A Minibinder on the Leucine-Rich Face of Serine Acetyltransferase

What does a binder meet when it lands on this target? Mostly grease. The surface it covers is built from helices lined with leucine and phenylalanine, with a proline, an isoleucine in a loop, and one positively charged arginine near an edge. The target is serine acetyltransferase from Pseudomonadota, an enzyme that helps bacteria make cysteine. The sequence used here may be only one domain of it.

Target sequence: MAPVLLYRFGSITSNFKIYPLGSLFSLLNRLLFGIEISRFCKIGPGLCIPHPMGVIIGANSIGSNCIIFQGVTIGSKEIDFPVIRKLRPTIGNNVVIGAGAKILGGIYIADDTTIGANAVVTRDILEGGFTYVGIPATRLENND

The binder is a minibinder of 80 residues, and it is the first baseline.

Starting binder sequence: SAMEDRRRFLKGLIEFFEAVQKGDKKRQKEIAKFQIRVPENPDYKLAFKILLDIVKDPEDLKELAKYAKDLVPIVKEVLQ

The two are predicted to dock like this:
Amino acid sequence: MAPVLLYRFGSITSNFKIYPLGSLFSLLNRLLFGIEISRFCKIGPGLCIPHPMGVIIGANSIGSNCIIFQGVTIGSKEIDFPVIRKLRPTIGNNVVIGAGAKILGGIYIADDTTIGANAVVTRDILEGGFTYVGIPATRLENND
Amino acid sequence: SAMEDRRRFLKGLIEFFEAVQKGDKKRQKEIAKFQIRVPENPDYKLAFKILLDIVKDPEDLKELAKYAKDLVPIVKEVLQ
């Protein structure tokens, strides 16, 4: 996925203090795909972003094999200049985040969680394998 | 239009990345051609400014050249 590849290039060059290149890759992601991915976010393999427009990824970390749909915002509830990792979400493996969802704050999202479109998640999700929907997001019951 | 500006910038960007590995004279010629294609939009101006800063530093230029092989196909796919 080309936006994720540009993020990987930006992350690598930032680690080696090749400062203008990190900035370039981030700006190219914005110009080419309409996506913003923090270079400080640690993202595991297999991230898929089918429709990158309007996606903002400001997580502390994202695990493996996640899927993030368009218009998703992941970040802190507060302004964190400079970046304060503990104010940003930690997302597990195999998480699916529906279009327009907001995941905000220093919260944890368990592995195998599905977050419904336009859901607003502001509290930890500790039970994976379920779907969470609504504002604020709550677990869907009896939805096998 | 904004769509025409985007296409012009992306075509210039491809030519710039292809020129990054060439000698100084050809590279500077391509940079000059690219400069007149840069729209007034602040994002495109910033992107071009960053590219100029990279070219001025031989270490940064060498590093950019490593990524140019991967970047050209990416930009071409976005363009069409």

Both the structures and the binding effects discussed here are computed; nothing has been measured. Each candidate changes a few residues of the current baseline. If it is predicted to bind better, it becomes the next baseline; otherwise its replacements are dropped.

How does the starting binder sit? Three of its helices touch the target. On helix 1, the side chain of Arg6 hydrogen-bonds to the backbone of target Leu31 and Leu32, and Leu10 rests on Leu32. On helix 3, Asp43 forms a salt bridge with target Arg30, while Tyr44, Leu46, Ala47, Ile50, Leu51 and Ile54 cover a strip running from target Leu31 to Pro20. On helix 4, Glu63, Tyr67, Asp70, Leu71, Ile74 and Val78 run from target Ile18 and Leu21, past Phe9 and Phe25, to Ala2 and Phe33.

1. What happens if four greasy residues are exchanged for other greasy ones: L13I and F17M on helix 1, V75L and V78L on helix 4? The modelled interaction gets much weaker. In the baseline, Val78 packs against target Leu32 and Phe33, while the other three make only slight contact, Leu13 and Phe17 with Leu28 and Val75 with Leu32. The candidate has no reliably predicted placement. All four replacements stay hydrophobic, so a changed fit is a more likely reason than lost greasiness, though the culprit can't be named.

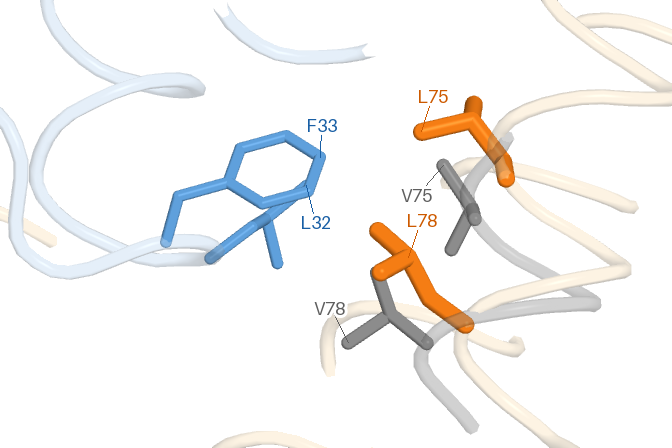
Binder replacements V78L and V75L near target Leu32 and Phe33, with the old side chains in gray, the new ones in orange and the target's residues in blue. These views use one predicted model apiece and draw its polar contacts as dashes; the text follows the consensus of the predictions, so the two can differ.

2. Can two contact residues change shape without changing character, with I54V on helix 3 and L71I on helix 4? The pair is predicted to be harmless, leaving binding about level with the baseline. Ile54 packs against target Pro20, Leu21 and Leu24, whereas the smaller Val54 only grazes Leu21. Ile71 keeps Leu71's contact with Phe25. Elsewhere, Tyr67 loses Leu21, but Leu64 gains it and Asp43 gains Leu27. These gains may offset the losses. With no predicted advantage, neither replacement is kept.

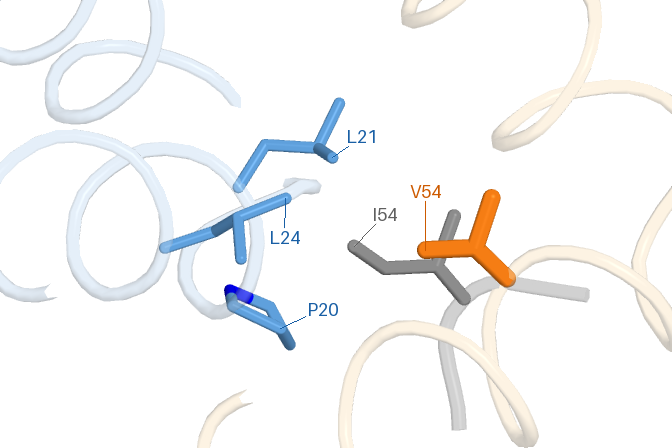
Binder replacement I54V beside target Pro20, Leu21 and Leu24.

3. What if the arginine on helix 1 becomes acidic, R6E, while a leucine on helix 3 becomes aromatic, L51Y? Computed binding goes down sharply. Arg6 had been hydrogen-bonded to the backbone of target Leu31 and Leu32, and Leu51 had been packed on Leu24. Neither contact can be traced in the candidate, because the model can't settle where the binder sits. R6E reverses a charge and L51Y adds bulk and a polar group; either could contribute, and the pair doesn't separate them.

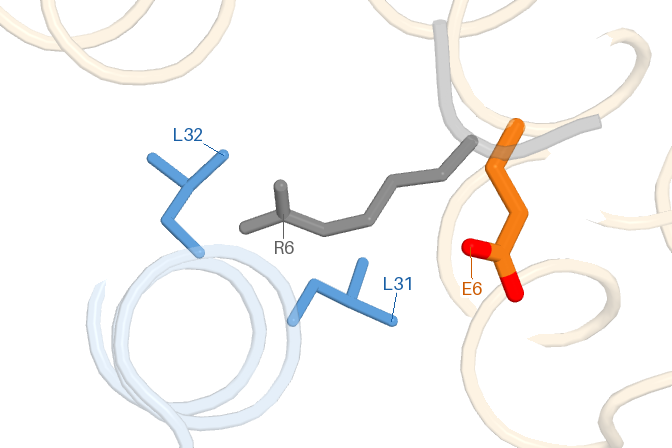
Binder replacement R6E near target Leu31 and Leu32.

4. Suppose side chains are trimmed across three helices: F17A on helix 1, A47S on helix 3, L64V and Y67I on helix 4. Does the surface tolerate it? This is a far poorer predicted binder. Tyr67 is the broadest contact of the four, touching target Phe9, Thr13, Leu21 and Phe25. Ala47 packs on Leu27, and Phe17 and Leu64 touch their neighbors only lightly. With the candidate's position left uncertain, one cautious inference is that losing the aromatic ring at position 67 hurts, but three other changes came with it.

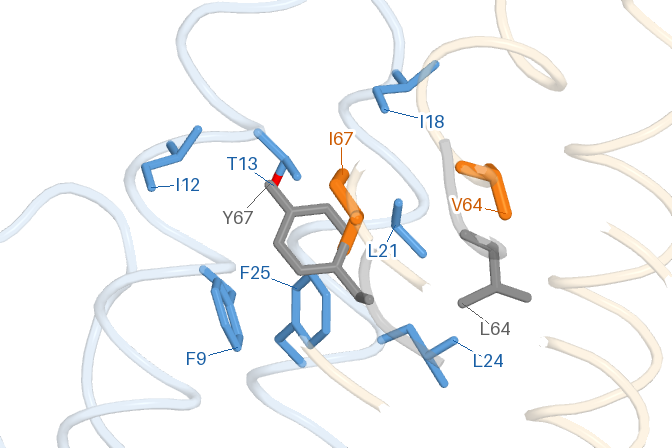
Binder replacements Y67I and L64V around target Phe9, Ile12, Thr13, Ile18, Leu21, Leu24 and Phe25.

5. How much polarity can the greasy strip accept, if Y44V, L46E and I50N are placed on helix 3 and L71Y on helix 4? The set is predicted to be strongly harmful. In the baseline, Tyr44 covers target Leu31, Leu46 covers Leu27, Ile50 reaches Pro20, Ser23 and Leu24, and Leu71 meets Phe25. No dependable arrangement replaces these contacts. A charged glutamate and a polar asparagine probably suit a leucine-lined surface badly, though their separate shares are unknown.

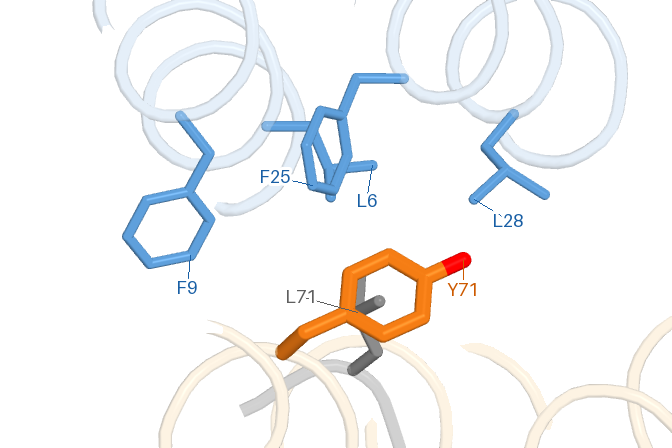
Binder replacement L71Y near target Leu6, Phe9, Phe25 and Leu28.

6. Now take D43Q and L51R on helix 3 with Y67F and D70L on helix 4. Do they improve on the baseline? They are predicted to diminish binding severely. Asp43 had paired with target Arg30 and touched Leu31, Leu51 had met Leu24, Tyr67 had spanned Phe9, Thr13, Leu21 and Phe25, and Asp70 had rested on Phe9. The candidate's placement is unresolved. Glutamine has no charge to offer Arg30, while L51R brings a charge to a leucine, so both are plausible contributors.

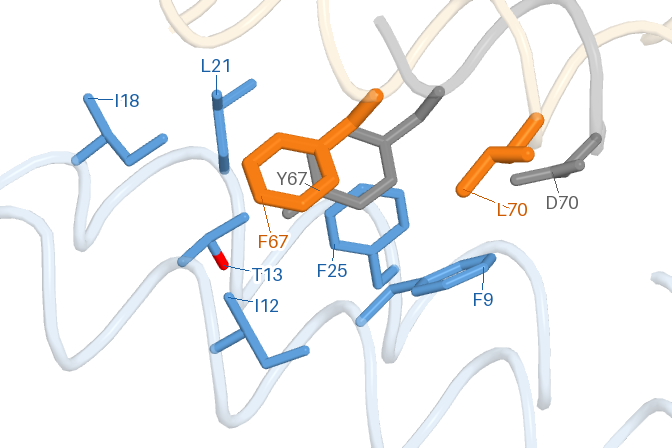
Binder replacements Y67F and D70L around target Phe9, Ile12, Thr13, Ile18, Leu21 and Phe25.

7. Would an aromatic residue serve at the arginine position, as in R6F on helix 1, alongside D43S on helix 3 and L64E and D70G on helix 4? The modelled interaction becomes far weaker. Phenylalanine's side chain can't make the hydrogen bonds that Arg6 makes to the backbone of target Leu31 and Leu32, and that may matter here. But Asp43's salt bridge with Arg30, Leu64's light touch on Leu21 and Leu24, and Asp70's contact with Phe9 are all disturbed too, and the model finds no trustworthy position for the result.

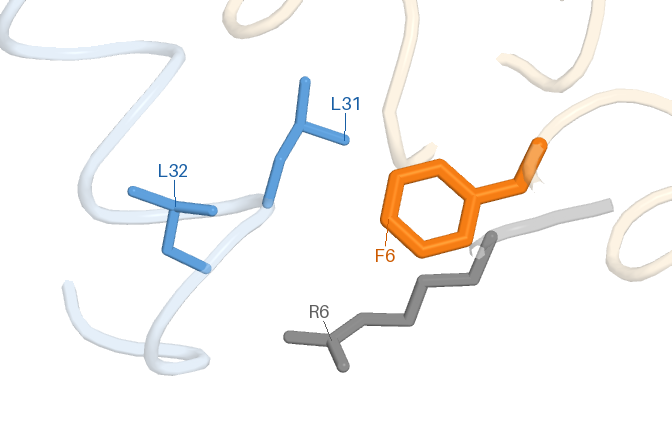
Binder replacement R6F, with the variant laid onto the earlier design's pose, near target Leu31 and Leu32.

8. What do I50L on helix 3 and E59K on helix 4 do together? They make a better predicted binder. Ile50 had packed on target Pro20, Ser23 and Leu24; Leu50 keeps Ser23 and Leu24 but not Pro20. Residue 59 has no steady contact with the target before or after. The contacts therefore don't explain the gain, and the pair can't say which replacement earns it. Both are carried forward, so the baseline now has Leu50 and Lys59.

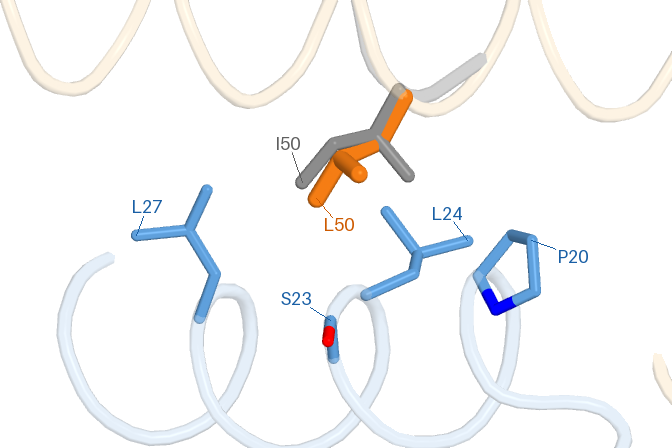
Binder replacement I50L near target Pro20, Ser23, Leu24 and Leu27.

9. What if helix 4 loses an acid and a tyrosine, through E63S and Y67K? Computed binding falls a long way. Glu63 had packed on target Ile18 and Leu21, and Tyr67 on Phe9, Thr13, Leu21 and Phe25. In the candidate, neither Ser63 nor Lys67 holds a steady contact, and the whole binder moves to a different placement. Exchanging an aromatic ring for a charged chain beside two phenylalanines is a likely part of the trouble, though E63S may share in it.

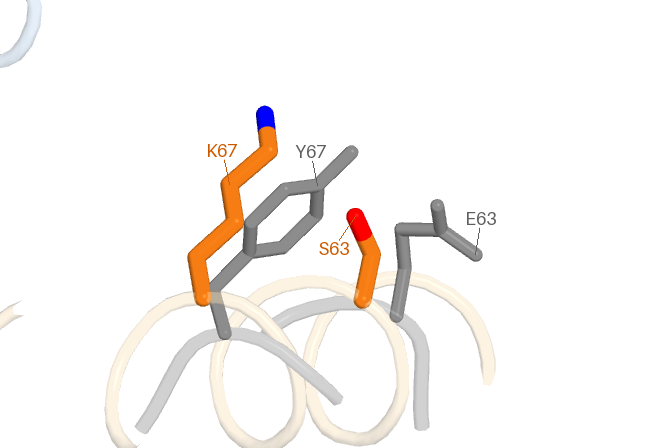
Binder replacements Y67K and E63S, with the old binder laid onto the new pose and no target residue close enough to be drawn.

10. Can smaller versions of two side chains do the same work, with L13A on helix 1 and E63D on helix 4? The pair is predicted to be very harmful. Leu13's light touch on target Leu28 disappears, and Asp63 only brushes Leu21 where Glu63 packed on both Ile18 and Leu21. Asp43 also leaves Leu31. Yet Leu50 and Asp53 each gain Pro20, so the contacts alone don't account for so large a drop. Both new side chains are shorter, which may leave the surface less well filled.

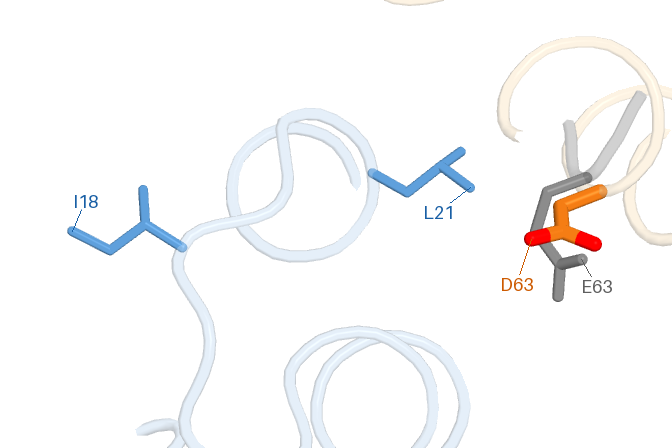
Binder replacement E63D near target Ile18 and Leu21.

11. What follows when the acid opposite the target's arginine is removed, D43A on helix 3, and L71I is made on helix 4? This is a poorer predicted binder, though the fall is smaller than in many of the candidates before it. Ala43 merely grazes target Leu27, Arg30 and Leu31, and the salt bridge with Arg30 is gone. Ile71 holds on to Phe25 and adds Phe9. The loss of negative charge near Arg30 is the likelier reason, but the pair leaves room for doubt.

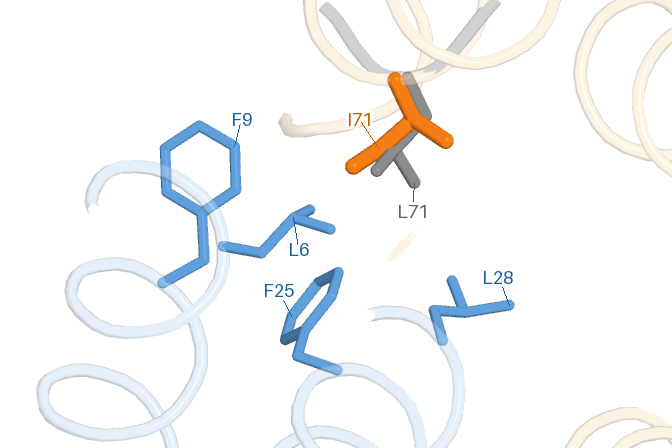
Binder replacement L71I near target Leu6, Phe9, Phe25 and Leu28.

12. And if the hydrophobic contacts are reshaped more boldly, with R6V on helix 1, L51Y and I54W on helix 3, and I74L on helix 4? Binding is predicted to drop drastically. The baseline uses Arg6 to hold the backbone of target Leu31 and Leu32, Leu51 to cover Leu24, Ile54 to cover Pro20, Leu21 and Leu24, and Ile74 to reach Ala2 and Phe33. The candidate can't be placed with any assurance. Tryptophan is much larger than isoleucine and may crowd its site, but the four changes can't be told apart.

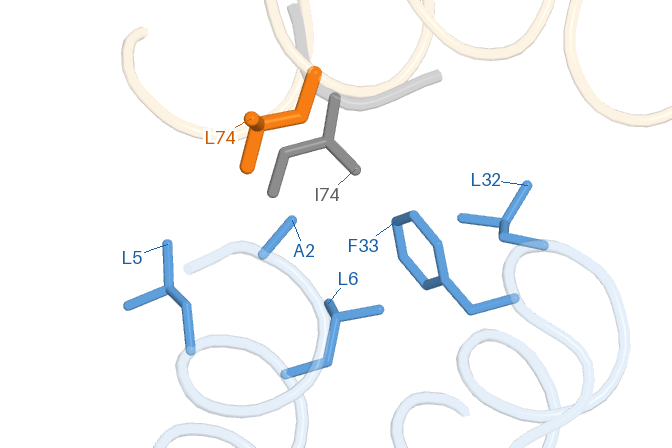
Binder replacement I74L, with the variant laid onto the earlier design's pose, near target Ala2, Leu5, Leu6, Leu32 and Phe33.

13. What does the baseline gain or lose from E40K in a loop, D43E and A47I on helix 3, and D60H on helix 4? The set is predicted to boost binding. Ile47 keeps target Leu27 and adds Leu31, and His60 packs on Pro20, which Asp60 only grazed along with Ile18 and Leu21. Phe9 gains Leu31 and Leu50 gains Pro20. Against that, Glu43 merely brushes Arg30 and Leu31, without the former salt bridge; Lys40 touches nothing steadily. The larger hydrophobic side chain at 47 plausibly helps, but the credit belongs to the group. All four enter the baseline.

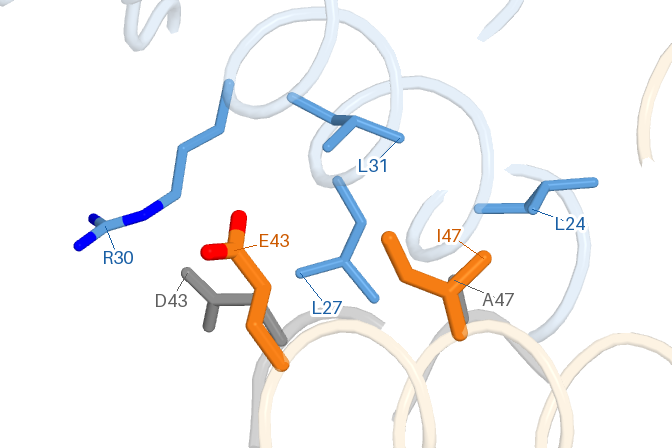
Binder replacements A47I and D43E near target Leu24, Leu27, Arg30 and Leu31.

14. Does more aromatic surface help, with R6F and F17L on helix 1 and L50F and I54F on helix 3? The modelled interaction gets dramatically weaker. Leu50 and Ile54 together cover target Pro20, Leu21, Ser23 and Leu24, while Arg6 secures the backbone of Leu31 and Leu32 and Phe17 lightly touches Leu28. The model offers no convincing placement once all four change. Two bulky rings may be too large for the strip around Pro20 and Leu24, although losing Arg6 could matter just as much.

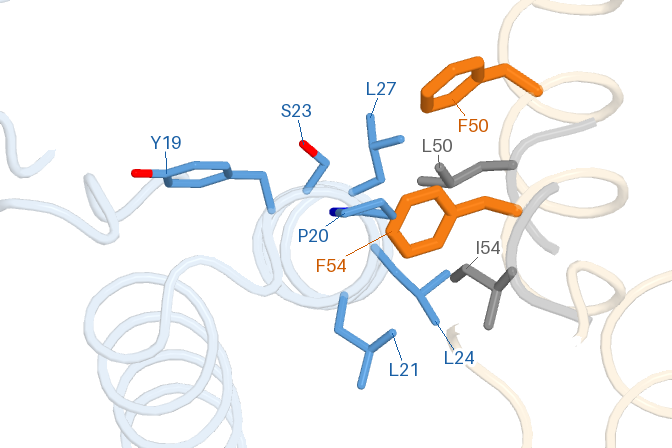
Binder replacements I54F and L50F, with the variant laid onto the earlier design's pose, near target Tyr19, Pro20, Leu21, Ser23, Leu24 and Leu27.

15. How does helix 3 respond to E43A, I47P and L51P, with L13Q added on helix 1? The group is predicted to be highly damaging to binding. Ile47 had packed on target Leu27 and Leu31, and Leu51 on Leu24; Glu43 and Leu13 had made only light contacts, with Arg30 and Leu31 and with Leu28. None of this can be located reliably afterward. Proline tends to break helices, so two of them within helix 3 probably disturb the very segment that carries these contacts.

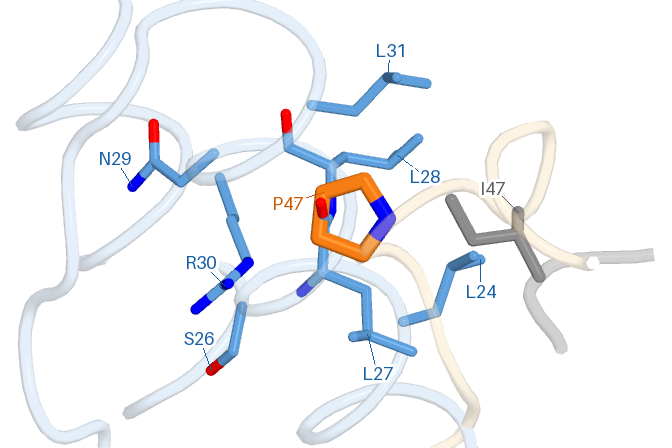
Binder replacement I47P, with the variant laid onto the earlier design's pose, near target Leu24, Ser26, Leu27, Leu28, Asn29, Arg30 and Leu31.

16. Suppose Asp43 returns through E43D, joined by L50F and I54F on helix 3 and Y67K on helix 4. Is the original acid enough to carry the rest? Computed binding goes down steeply. Glu43 had only skimmed target Arg30 and Leu31, whereas Leu50, Ile54 and Tyr67 had covered Pro20, Leu21, Ser23, Leu24, Phe9, Thr13 and Phe25 among them. The candidate has no settled position. Lysine's charge is a doubtful match for the greasy site that Tyr67 fills, and the two added rings remain under suspicion as well.

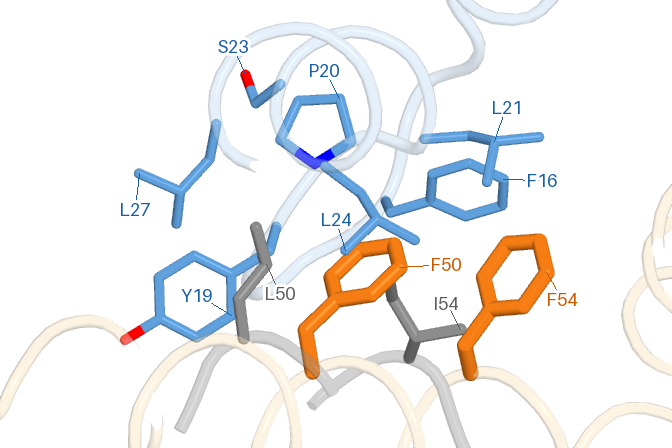
Binder replacements L50F and I54F near target Phe16, Tyr19, Pro20, Leu21, Ser23, Leu24 and Leu27.

17. What about F9L on helix 1, I47R on helix 3, and Y67F with D70I on helix 4? This is a vastly poorer predicted binder. Phe9 had rested on target Leu31, Ile47 on Leu27 and Leu31, Tyr67 on Phe9, Thr13, Leu21 and Phe25, and Asp70 on Phe9. The model can't say with confidence where the changed binder lies. Putting arginine's charge against two leucines is a reasonable suspect, but none of the four is tested alone.

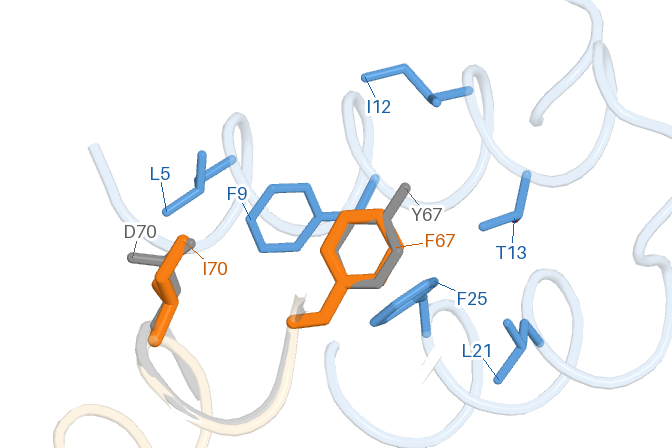
Binder replacements Y67F and D70I near target Leu5, Phe9, Ile12, Thr13, Leu21 and Phe25.

18. Finally, what do R6G and F17Y on helix 1 do with D70Q and L71E on helix 4? Together they are predicted to be profoundly harmful. Arg6's hydrogen bonds to the backbone of target Leu31 and Leu32 can't be made by glycine, which has no side chain to offer. Leu71 had packed on Phe25, Asp70 on Phe9, and Phe17 lightly on Leu28. The resulting placement is too uncertain to read. L71E, which sets a charge against an aromatic ring, may be as much to blame as R6G.

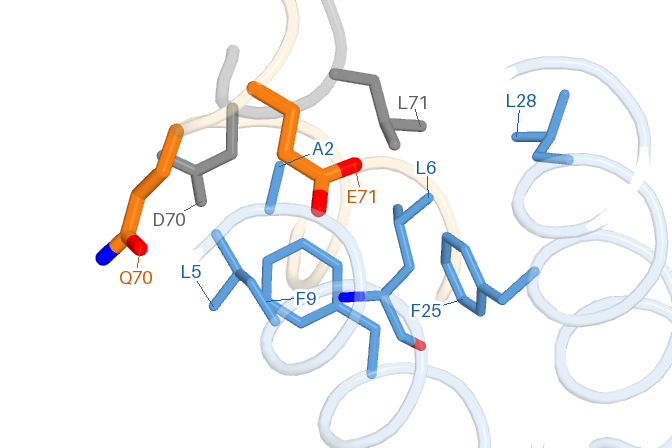
Binder replacements L71E and D70Q, with the variant laid onto the earlier design's pose, near target Ala2, Leu5, Leu6, Phe9, Phe25 and Leu28.

Which design stands at the end? The best is the baseline formed in the thirteenth paragraph. It carries I50L, E59K, E40K, D43E, A47I and D60H, and is predicted to bind far better than the starting binder.

Final binder sequence: SAMEDRRRFLKGLIEFFEAVQKGDKKRQKEIAKFQIRVPKNPEYKLIFKLLLDIVKDPKHLKELAKYAKDLVPIVKEVLQ

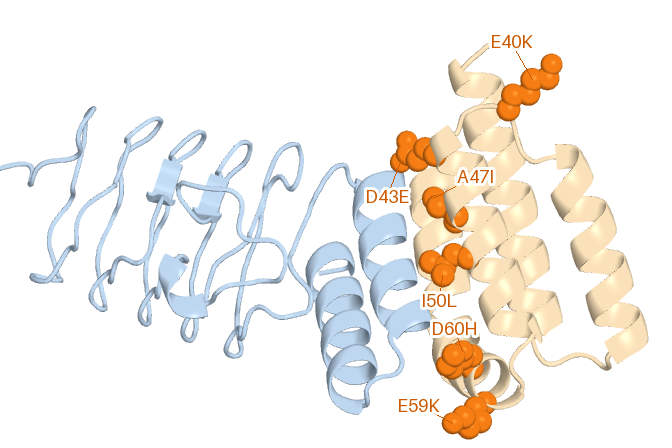
The whole final complex, with the target in pale blue, the binder in pale orange, and the side chains that differ from the start shown as orange spheres.

So what does this target want from a binder? Above all, the predictions favor a hydrophobic strip on helix 3. Leucine at 46, isoleucine at 47, leucine at 50 and 51, and isoleucine at 54 cover target Leu27, Leu31, Leu24, Ser23, Pro20 and Leu21. Position 54 may tolerate valine, which came at no predicted cost alongside L71I. Polar, charged, proline or oversized aromatic residues along this strip appear only in candidates predicted to be far worse.

On helix 4, the predictions favor keeping Tyr67 among target Phe9, Thr13, Leu21 and Phe25; isoleucine, phenylalanine and lysine there all belong to failing sets. Position 71 wants a greasy side chain against Phe25, with leucine the safer choice and isoleucine perhaps acceptable. Glu63 and Asp70 are also best left alone, and His60 is a promising partner for Pro20.

On helix 1, Arg6 deserves protection for its hydrogen bonds to the backbone of Leu31 and Leu32: every set that replaces it is predicted to do far worse. Near target Arg30, an acid at 43 looks preferable to a neutral residue, yet the best design has no firm salt bridge there, so that bridge doesn't seem essential.

How firm are these lessons? Every candidate combined at least two replacements, so they describe patterns, not proven single causes. The sensible next question is what each replacement does alone.